# Reading a nanobody interface on a phasin domain

The surface this nanobody covers is mostly helical, with many nonpolar side chains, a few charged ones and the two ends of the chain. It belongs to the target, a phasin domain-containing protein from an unclassified Ensifer.

Target sequence: MYWAAYSTFLLQETACPELVQKVGARYFTEWKAELLKDAEHDGYSRNQVVSMGTMGFDEMRPKLGDEANRTKFCADAATSQP

Starting nanobody: QVQLVESGGGLVQAGGSLRLSCAASGYISSLKVIGWFRQAPGKEREGVAAMFLLLDTPLYADSVKGRFTISRDKGKNTVYLQMDSLKPEDTATYYCAAAEWRPGRRVKFHWGQGTQVTVSS

A model of the two together, with the target as the first chain:
Amino acid sequence: MYWAAYSTFLLQETACPELVQKVGARYFTEWKAELLKDAEHDGYSRNQVVSMGTMGFDEMRPKLGDEANRTKFCADAATSQP
Amino acid sequence: QVQLVESGGGLVQAGGSLRLSCAASGYISSLKVIGWFRQAPGKEREGVAAMFLLLDTPLYADSVKGRFTISRDKGKNTVYLQMDSLKPEDTATYYCAAAEWRPGRRVKFHWGQGTQVTVSS
């Protein structure tokens, strides 16, 4: 499941400019790095997490081309922020 | 607390089909993904299929693409794994798993108890 979180952060960073402006692009970079570190600590390959996470990103990204889907996704992401 | 309960495992001949169910209950509103992992004896646990819950987006491991289908019943908070064209190498304990996360926090995992799938040649 680390790869699913990785996919989500890639999507938020690329599809939610209002969120990126609010929290900063560095926040997503740091969070992804921490996720991969946590995954390695738990015995998962960084390369597998990134590979699977990129696959999840590629599957979801076209759906966010629909403005209704993008708005729903980004609104959900905003409620998940600290 | 989140609880995940698997069902639908069993013994089946190669080429046959099984449908696994995963019922989610408890504090499930924060879950972001539900999926299936499997582990055969002496092997590492591997991801099989997952469903991103917000837009019902499936993702599959290459080894099961075209044979397995993940689906969801929103009304029952249940995720299914339809397994067709089963092979002996699909023999494993299948675990339902769910995850939730927030930026700046560790990913939180929830695991079911597992259900055995045995595919005989």
């Amino acid at each position: 499941m680390y790869w699913a979180a990785y996919s989500t952060f890639l999507l938020q960073e690329t599809a939610c400019p209002e969120l990126v402006q609010k929290v900063g692009a560095r926040y997503f970079t740091e969070w992804k790095a921490e996720l991969l570190k946590d995954a390695e600590h738990d015995g998962y390959s960084r390369n597998q997490v990134v590979s699977m996470g990129t696959m999840g990103f590629d599957e979801m990204r076209p759906k966010l081309g629909d403005e209704a889907n993008r708005t729903k996704f980004c609104a959900d992401a905003a409620t998940s922020q600290p | 607390q989140v609880q995940l309960v698997e069902s639908g495992g069993g013994l089946v001949q190669a080429g046959g089909s099984l449908r696994l169910s995963c019922a989610a209950s408890g504090y499930i509103s924060s879950l972001k993904v539900i999926g299936w992992f499997r582990q055969a004896p002496g092997k590492e646990r591997e991801g099989v299929a997952a469903m991103f819950l917000l837009l019902d987006t499936p993702l599959y491991a290459d080894s099961v693409k075209g044979r397995f289908t993940i689906s969801r019943d929103k009304g029952k908070n249940t995720v299914y794994l339809q397994m067709d064209s089963l092979k002996p190498e699909d023999t494993a304990t299948y675990y339902c798993a769910a995850a939730e996360w927030r930026p700046g926090r560790r990913v939180k995992f929830h695991w079911g108890q597992g259900t055995q799938v045995t595919v005989s040649s």

All structures and binding outcomes here come from computation, not experiment. Numbering runs sequentially along each chain, not by an antibody scheme. Edited residues belong to the binder, and the residues they touch belong to the target. Each design is compared with the reference, the best design so far.

## Design 1

Problem: Leu54 in CDR2 touches Lys72, Phe73 and Asp76; Trp101 in CDR3 touches Ala4, Ala5, Thr8 and Phe9. What does Leu54Val + Trp101Met do?

Solution: The pair is predicted to strengthen binding and becomes the reference. Val54 keeps the same partners, and Met101 keeps all but Ala4. Flexible methionine may fit this helix better than a rigid ring, though neither edit is isolated.

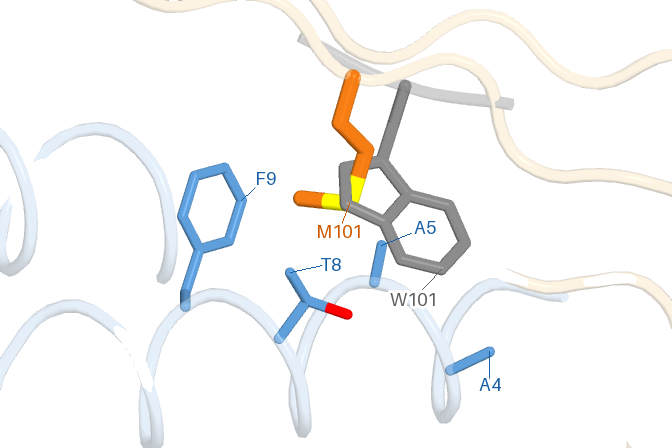
Trp101Met beside target Ala4, Ala5, Thr8 and Phe9, with the old side chain gray, the new orange and the target blue. These views use one predicted model apiece and draw its polar contacts as dashes; the text goes by what most predictions agree on, which may be fewer bonds.

## Design 2

Problem: Binder Tyr27 hydrogen-bonds to the backbone of Gln81 and Pro82, and Thr57 to Lys63. Pro103 touches Ser80, while Val107 meets Ala5, Phe9 and Leu35. How does Tyr27Ser + Thr57Asn + Pro103Val + Val107Met fare?

Solution: It is predicted to weaken binding. Asn57 keeps its bond and Val103 moves to Leu19, but Ser27 disengages and Met107 loses Ala5. Either loss might contribute.

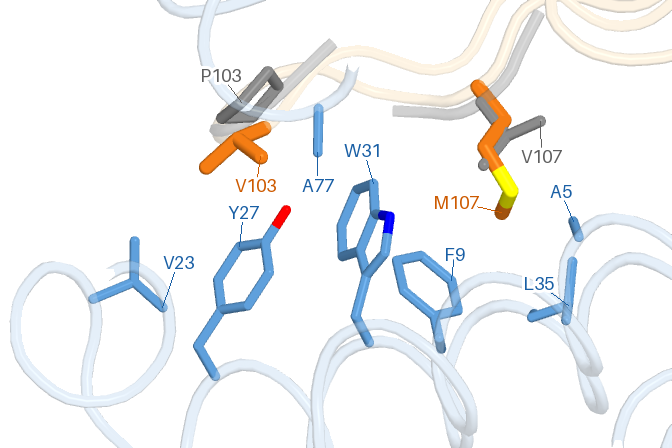
Pro103Val and Val107Met with target Ala5, Phe9, Val23, Tyr27 and Leu35.

## Design 3

Problem: Phe52 rests against Ser7, Gly56 and Met60, and the backbone of Gly104 hydrogen-bonds to target Tyr27. What follows from Phe52Asp + Gly104Tyr?

Solution: Predicted binding weakens. Asp52 retains only Met60, while Tyr104 trades the bond for Val23 and the Lys22 backbone. Placing a charge on a largely nonpolar patch is plausibly costly, but both edits are suspects.

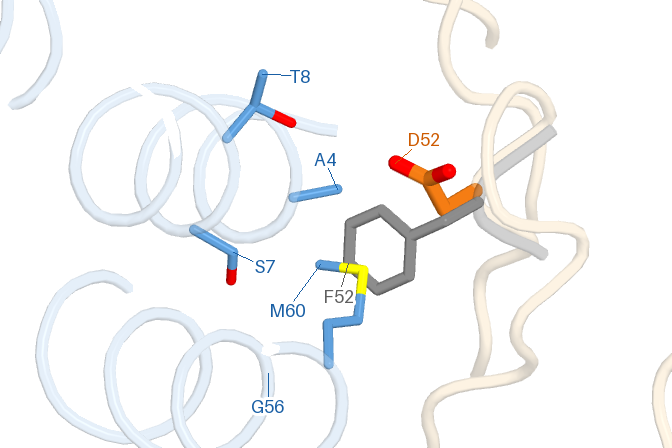
Phe52Asp near target Ser7, Gly56 and Met60.

## Design 4

Problem: Thr57 touches Met60 and hydrogen-bonds to Lys63. What happens with Thr57Gly?

Solution: Predicted binding is essentially unchanged, so the reference stays. Gly57 only grazes both partners. Binder Leu55 picks up Leu64, which may help offset the lost bond.

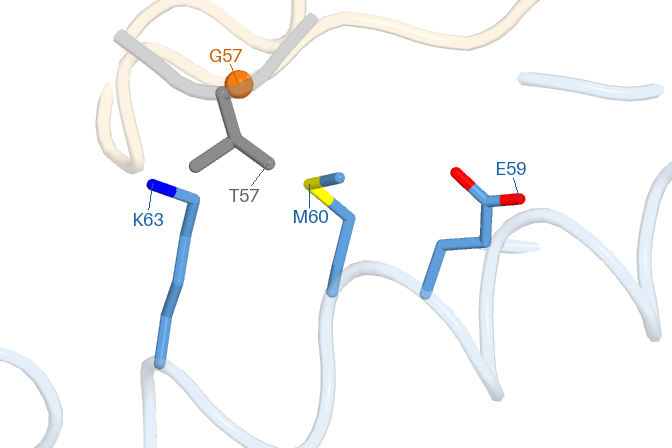
Thr57Gly beside target Glu59, Met60 and Lys63.

## Design 5

Problem: Ser30 brushes Gln81, Pro103 touches Ser80, and Arg105 brushes Trp31. Arg106 lies against Trp31 and forms salt bridges with Glu34 and Asp38. What is the effect of Ser30Gly + Pro103Ile + Arg105Gln + Arg106Pro?

Solution: Together they are predicted to strengthen binding, giving a new reference. Ile103 reaches Leu19 and target Tyr27, Pro106 keeps Trp31, Gln105 stays marginal and Gly30 has no lasting contact. Nonpolar burial may outweigh the lost salt bridges, though no single edit can take credit.

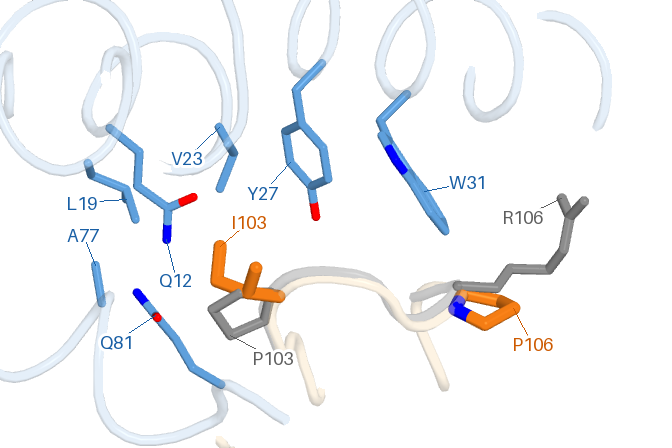
Pro103Ile and Arg106Pro with target Leu19, Val23, Tyr27 and Trp31.

## Design 6

Problem: Phe52 still covers Ser7, Gly56 and Met60. How does Phe52Asn compare?

Solution: This edit is predicted to weaken binding. Like aspartate, asparagine holds only Met60. Since it is neutral, the likely shared problem is losing a broad hydrophobic ring.

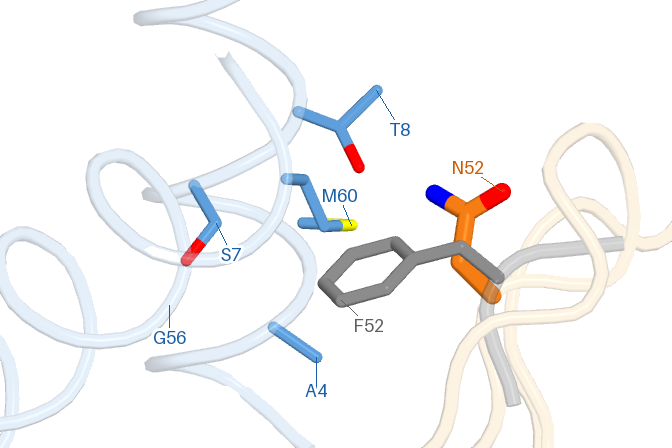
Phe52Asn near target Ser7, Gly56 and Met60.

## Design 7

Problem: Ala99 only skims Met1. What does Ala99Val change?

Solution: Binding is predicted to strengthen, and this becomes the reference. Val99 sits against Met1 and Ala5, its two extra carbons probably filling a small nonpolar gap.

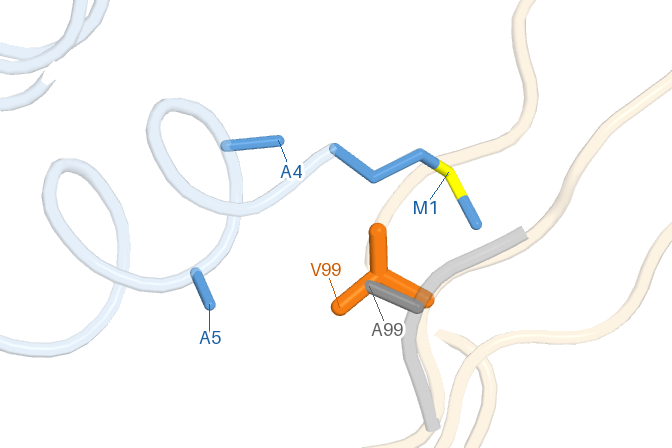
Ala99Val beside target Met1, Ala4 and Ala5.

## Design 8

Problem: Val99 meets Met1 and Ala5; Arg102 touches Gln81 and Pro82 and hydrogen-bonds to the Gln81 backbone. How does Val99Ile + Arg102Asn fare?

Solution: The pair is predicted to weaken binding. Ile99 adds Ala4, while Asn102 loses the bond and makes only glancing contacts. Crowding at 99 or a looser hold on the target's tail could be responsible.

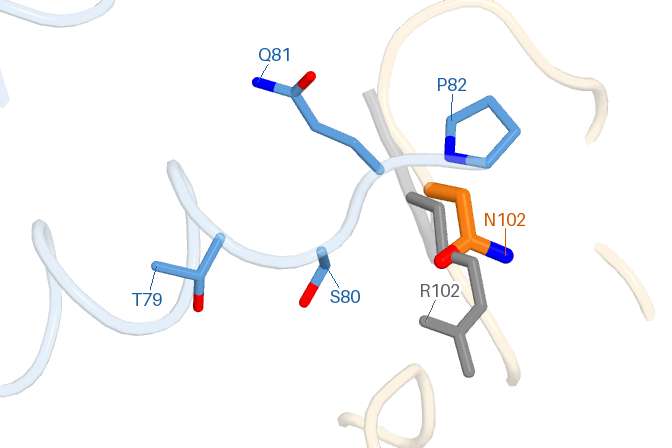
Arg102Asn along target Thr79, Ser80, Gln81 and Pro82.

## Design 9

Problem: Binder Tyr27 leans on Pro82. What results from Tyr27Gly?

Solution: Predicted binding holds steady, and the reference remains. Gly27 has no stable partner, suggesting that this contact with the target's last residue contributes little.

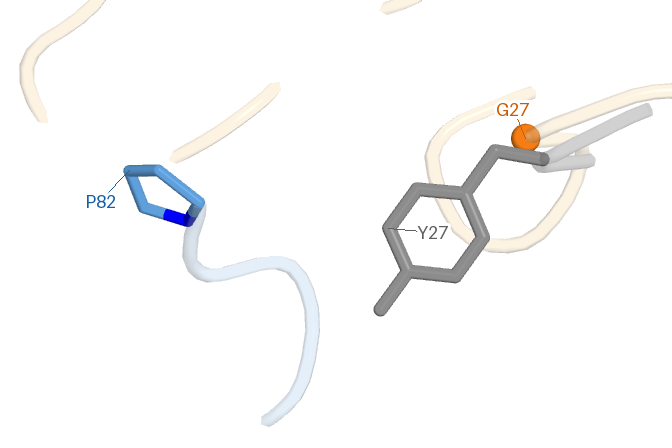
Tyr27Gly near target Pro82.

## Design 10

Problem: Val54 touches Phe73 and Asp76; Met101 touches Ala5, Thr8 and Phe9. Ile103 meets Leu19, target Tyr27 and Ala78 and shares a backbone hydrogen bond with Thr79, while Gln105 brushes Trp31 and Gln81. What does Val54Leu + Met101Trp + Ile103Pro + Gln105Ser do?

Solution: It is predicted to weaken binding greatly. The binder shifts, and its Lys32 loses a salt bridge with Asp76. Leu54 also leaves Asp76, Trp101 swings toward Gln12 and Leu19, and Ser105 bonds to target Tyr27. Pro103, which has no backbone NH, loses the Thr79 bond. Added bulk and an altered loop may both disturb the fit.

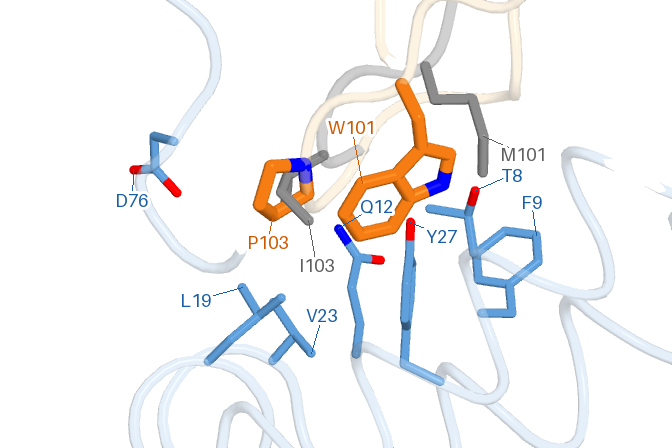
Ile103Pro and Met101Trp among target Phe9, Gln12, Leu19, Tyr27 and Asp76.

## Design 11

Problem: Ala50 touches Trp3. What is the effect of Ala50Gly?

Solution: The prediction is much the same, leaving the reference in place. Gly50 loses Trp3, so that methyl contact appears dispensable.

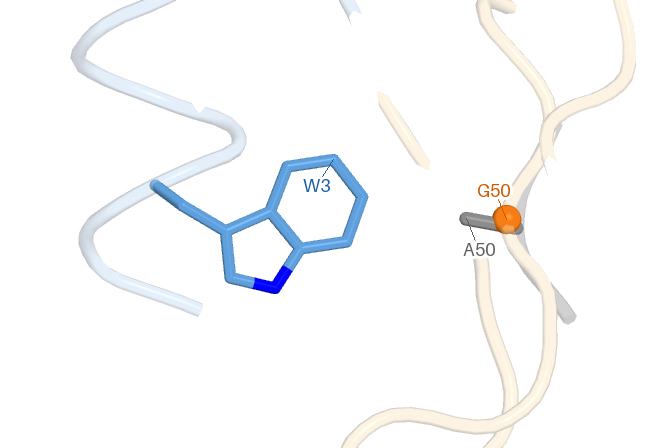
Ala50Gly beside target Trp3.

## Design 12

Problem: Arg102 holds Gln81 and Pro82, while Ile103 meets Leu19, target Tyr27, Ala78 and the Thr79 backbone. What follows from Arg102Val + Ile103Tyr?

Solution: These edits are predicted to weaken binding. Val102 touches only Ser80, Tyr103 lies against Val23 and target Tyr27, and both hydrogen bonds to the tail disappear. The ring may be too large to sit as isoleucine does, though it is not tested alone.

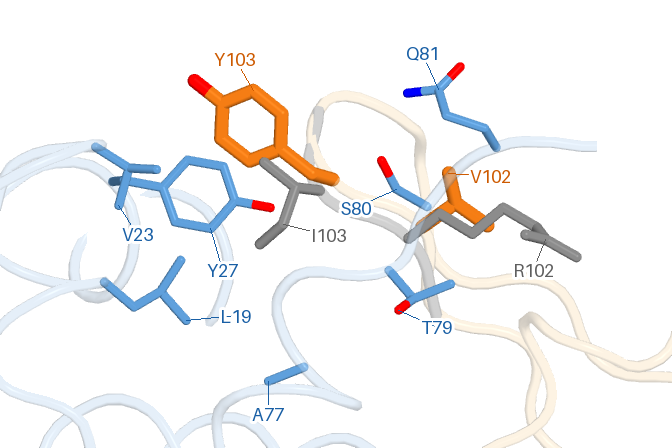
Ile103Tyr and Arg102Val with target Leu19, Val23, Tyr27, Thr79 and Gln81.

## Design 13

Problem: Binder Tyr27 touches Pro82, Pro58 grazes Glu59, Ala97 meets Met1, and Met101 covers Ala5, Thr8 and Phe9. How does Tyr27Ile + Pro58Asn + Ala97Leu + Met101Tyr compare?

Solution: Predicted binding weakens sharply. Ile27 disengages, while Asn58 and Leu97 keep their partners. Tyr101 gains a hydrogen bond to Gln12, but both it and binder Val99 lose Ala5. An aromatic at 101 again accompanies a large loss, hinting at poor fit without proving it.

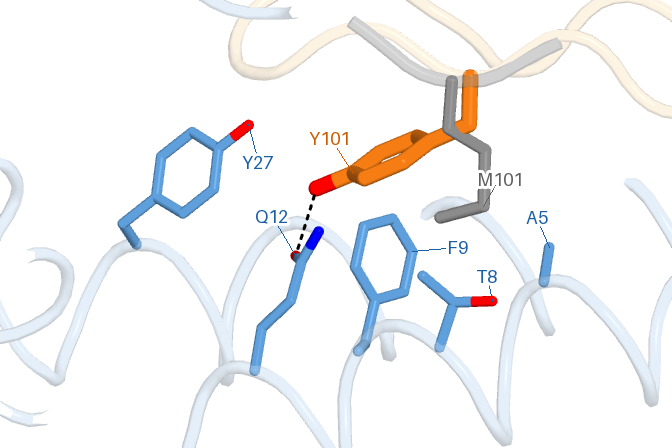
Met101Tyr near target Ala5, Thr8, Phe9 and Gln12.

## Design 14

Problem: Pro106 rests on Trp31. What happens with Pro106Tyr?

Solution: Predicted binding hardly moves, so the reference stands. Tyr106 keeps Trp31 and adds Glu34; this spot seems to tolerate bulk without rewarding it.

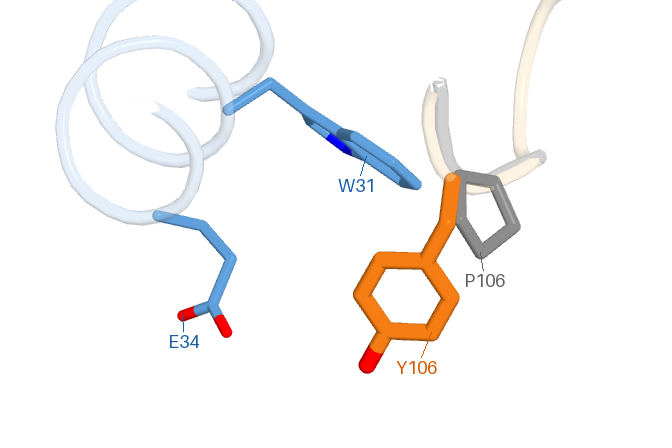
Pro106Tyr beside target Trp31 and Glu34.

## Design 15

Problem: Binder Tyr27 touches Pro82, and Arg102 hydrogen-bonds to the Gln81 backbone. What does Tyr27Arg + Arg102Ser change?

Solution: The predicted effect is neutral, and the reference is kept. Arg27 skims Gln81 and Pro82, while Ser102 touches Gln81 without the bond. That bond therefore seems nonessential, so its loss may not explain designs 8 and 12.

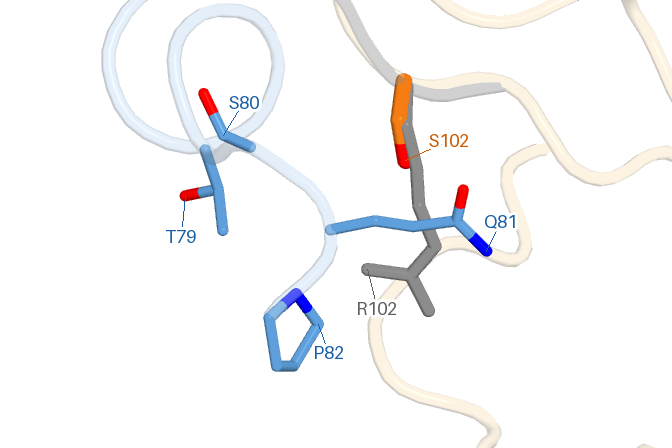
Arg102Ser along target Thr79, Ser80, Gln81 and Pro82.

## Design 16

Problem: Thr57 now touches Glu59, Met60 and Lys63, still hydrogen-bonding to the lysine. How does Thr57Gly fare on this reference?

Solution: Here it is predicted to strengthen binding and becomes the reference. Gly57 has little contact, but binder Phe52 gains Trp3 and Leu11, and binder Leu55 gains Leu64. Glycine may let CDR2 settle differently, although the contacts do not fully explain the contrast with design 4.

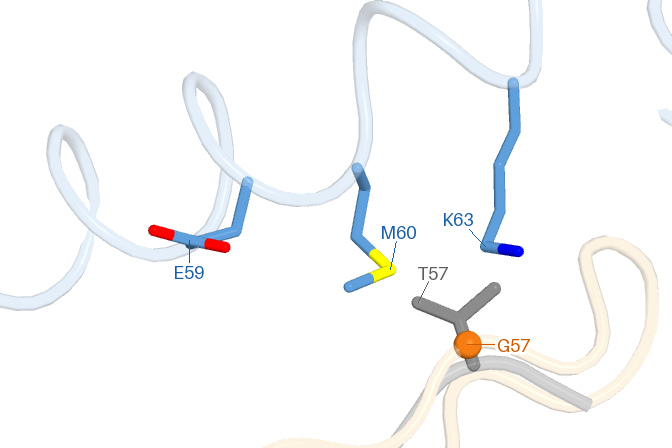
Thr57Gly with target Glu59, Met60 and Lys63.

## What this target wants

Design 16 is the best overall, with a confidently modelled interface and far stronger predicted binding than the start. It carries Ser30Gly + Leu54Val + Thr57Gly + Ala99Val + Trp101Met + Pro103Ile + Arg105Gln + Arg106Pro.

Final nanobody: QVQLVESGGGLVQAGGSLRLSCAASGYISGLKVIGWFRQAPGKEREGVAAMFLVLDGPLYADSVKGRFTISRDKGKNTVYLQMDSLKPEDTATYYCAAVEMRIGQPVKFHWGQGTQVTVSS

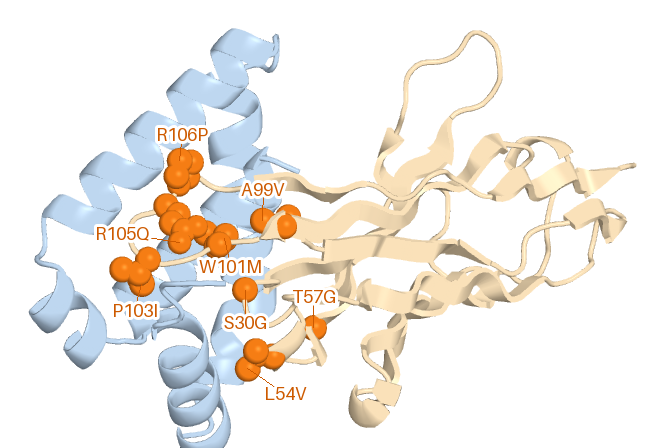
The final complex, with the target pale blue, the binder pale orange and side chains that differ from the start as orange spheres.

The predictions favor well-fitted hydrophobic side chains. In CDR2, that means phenylalanine at 52 against Trp3, Ser7, Leu11 and Met60, with valine at 54 beside Phe73 and, in this setting, glycine at 57. In CDR3, they favor valine at 99 over Met1 and Ala5, methionine at 101 along Thr8 and Phe9, and isoleucine at 103 among Leu19, Val23 and target Tyr27. Support for 54, 101 and 103 comes only from combined edits. Binder Lys32 supplies a salt bridge to Asp76, though it is never edited.

Binder positions 27, 50 and 106 look tolerant. The predictions argue against small polar residues at 52 and, less certainly, against aromatics at 101 and proline or tyrosine at 103.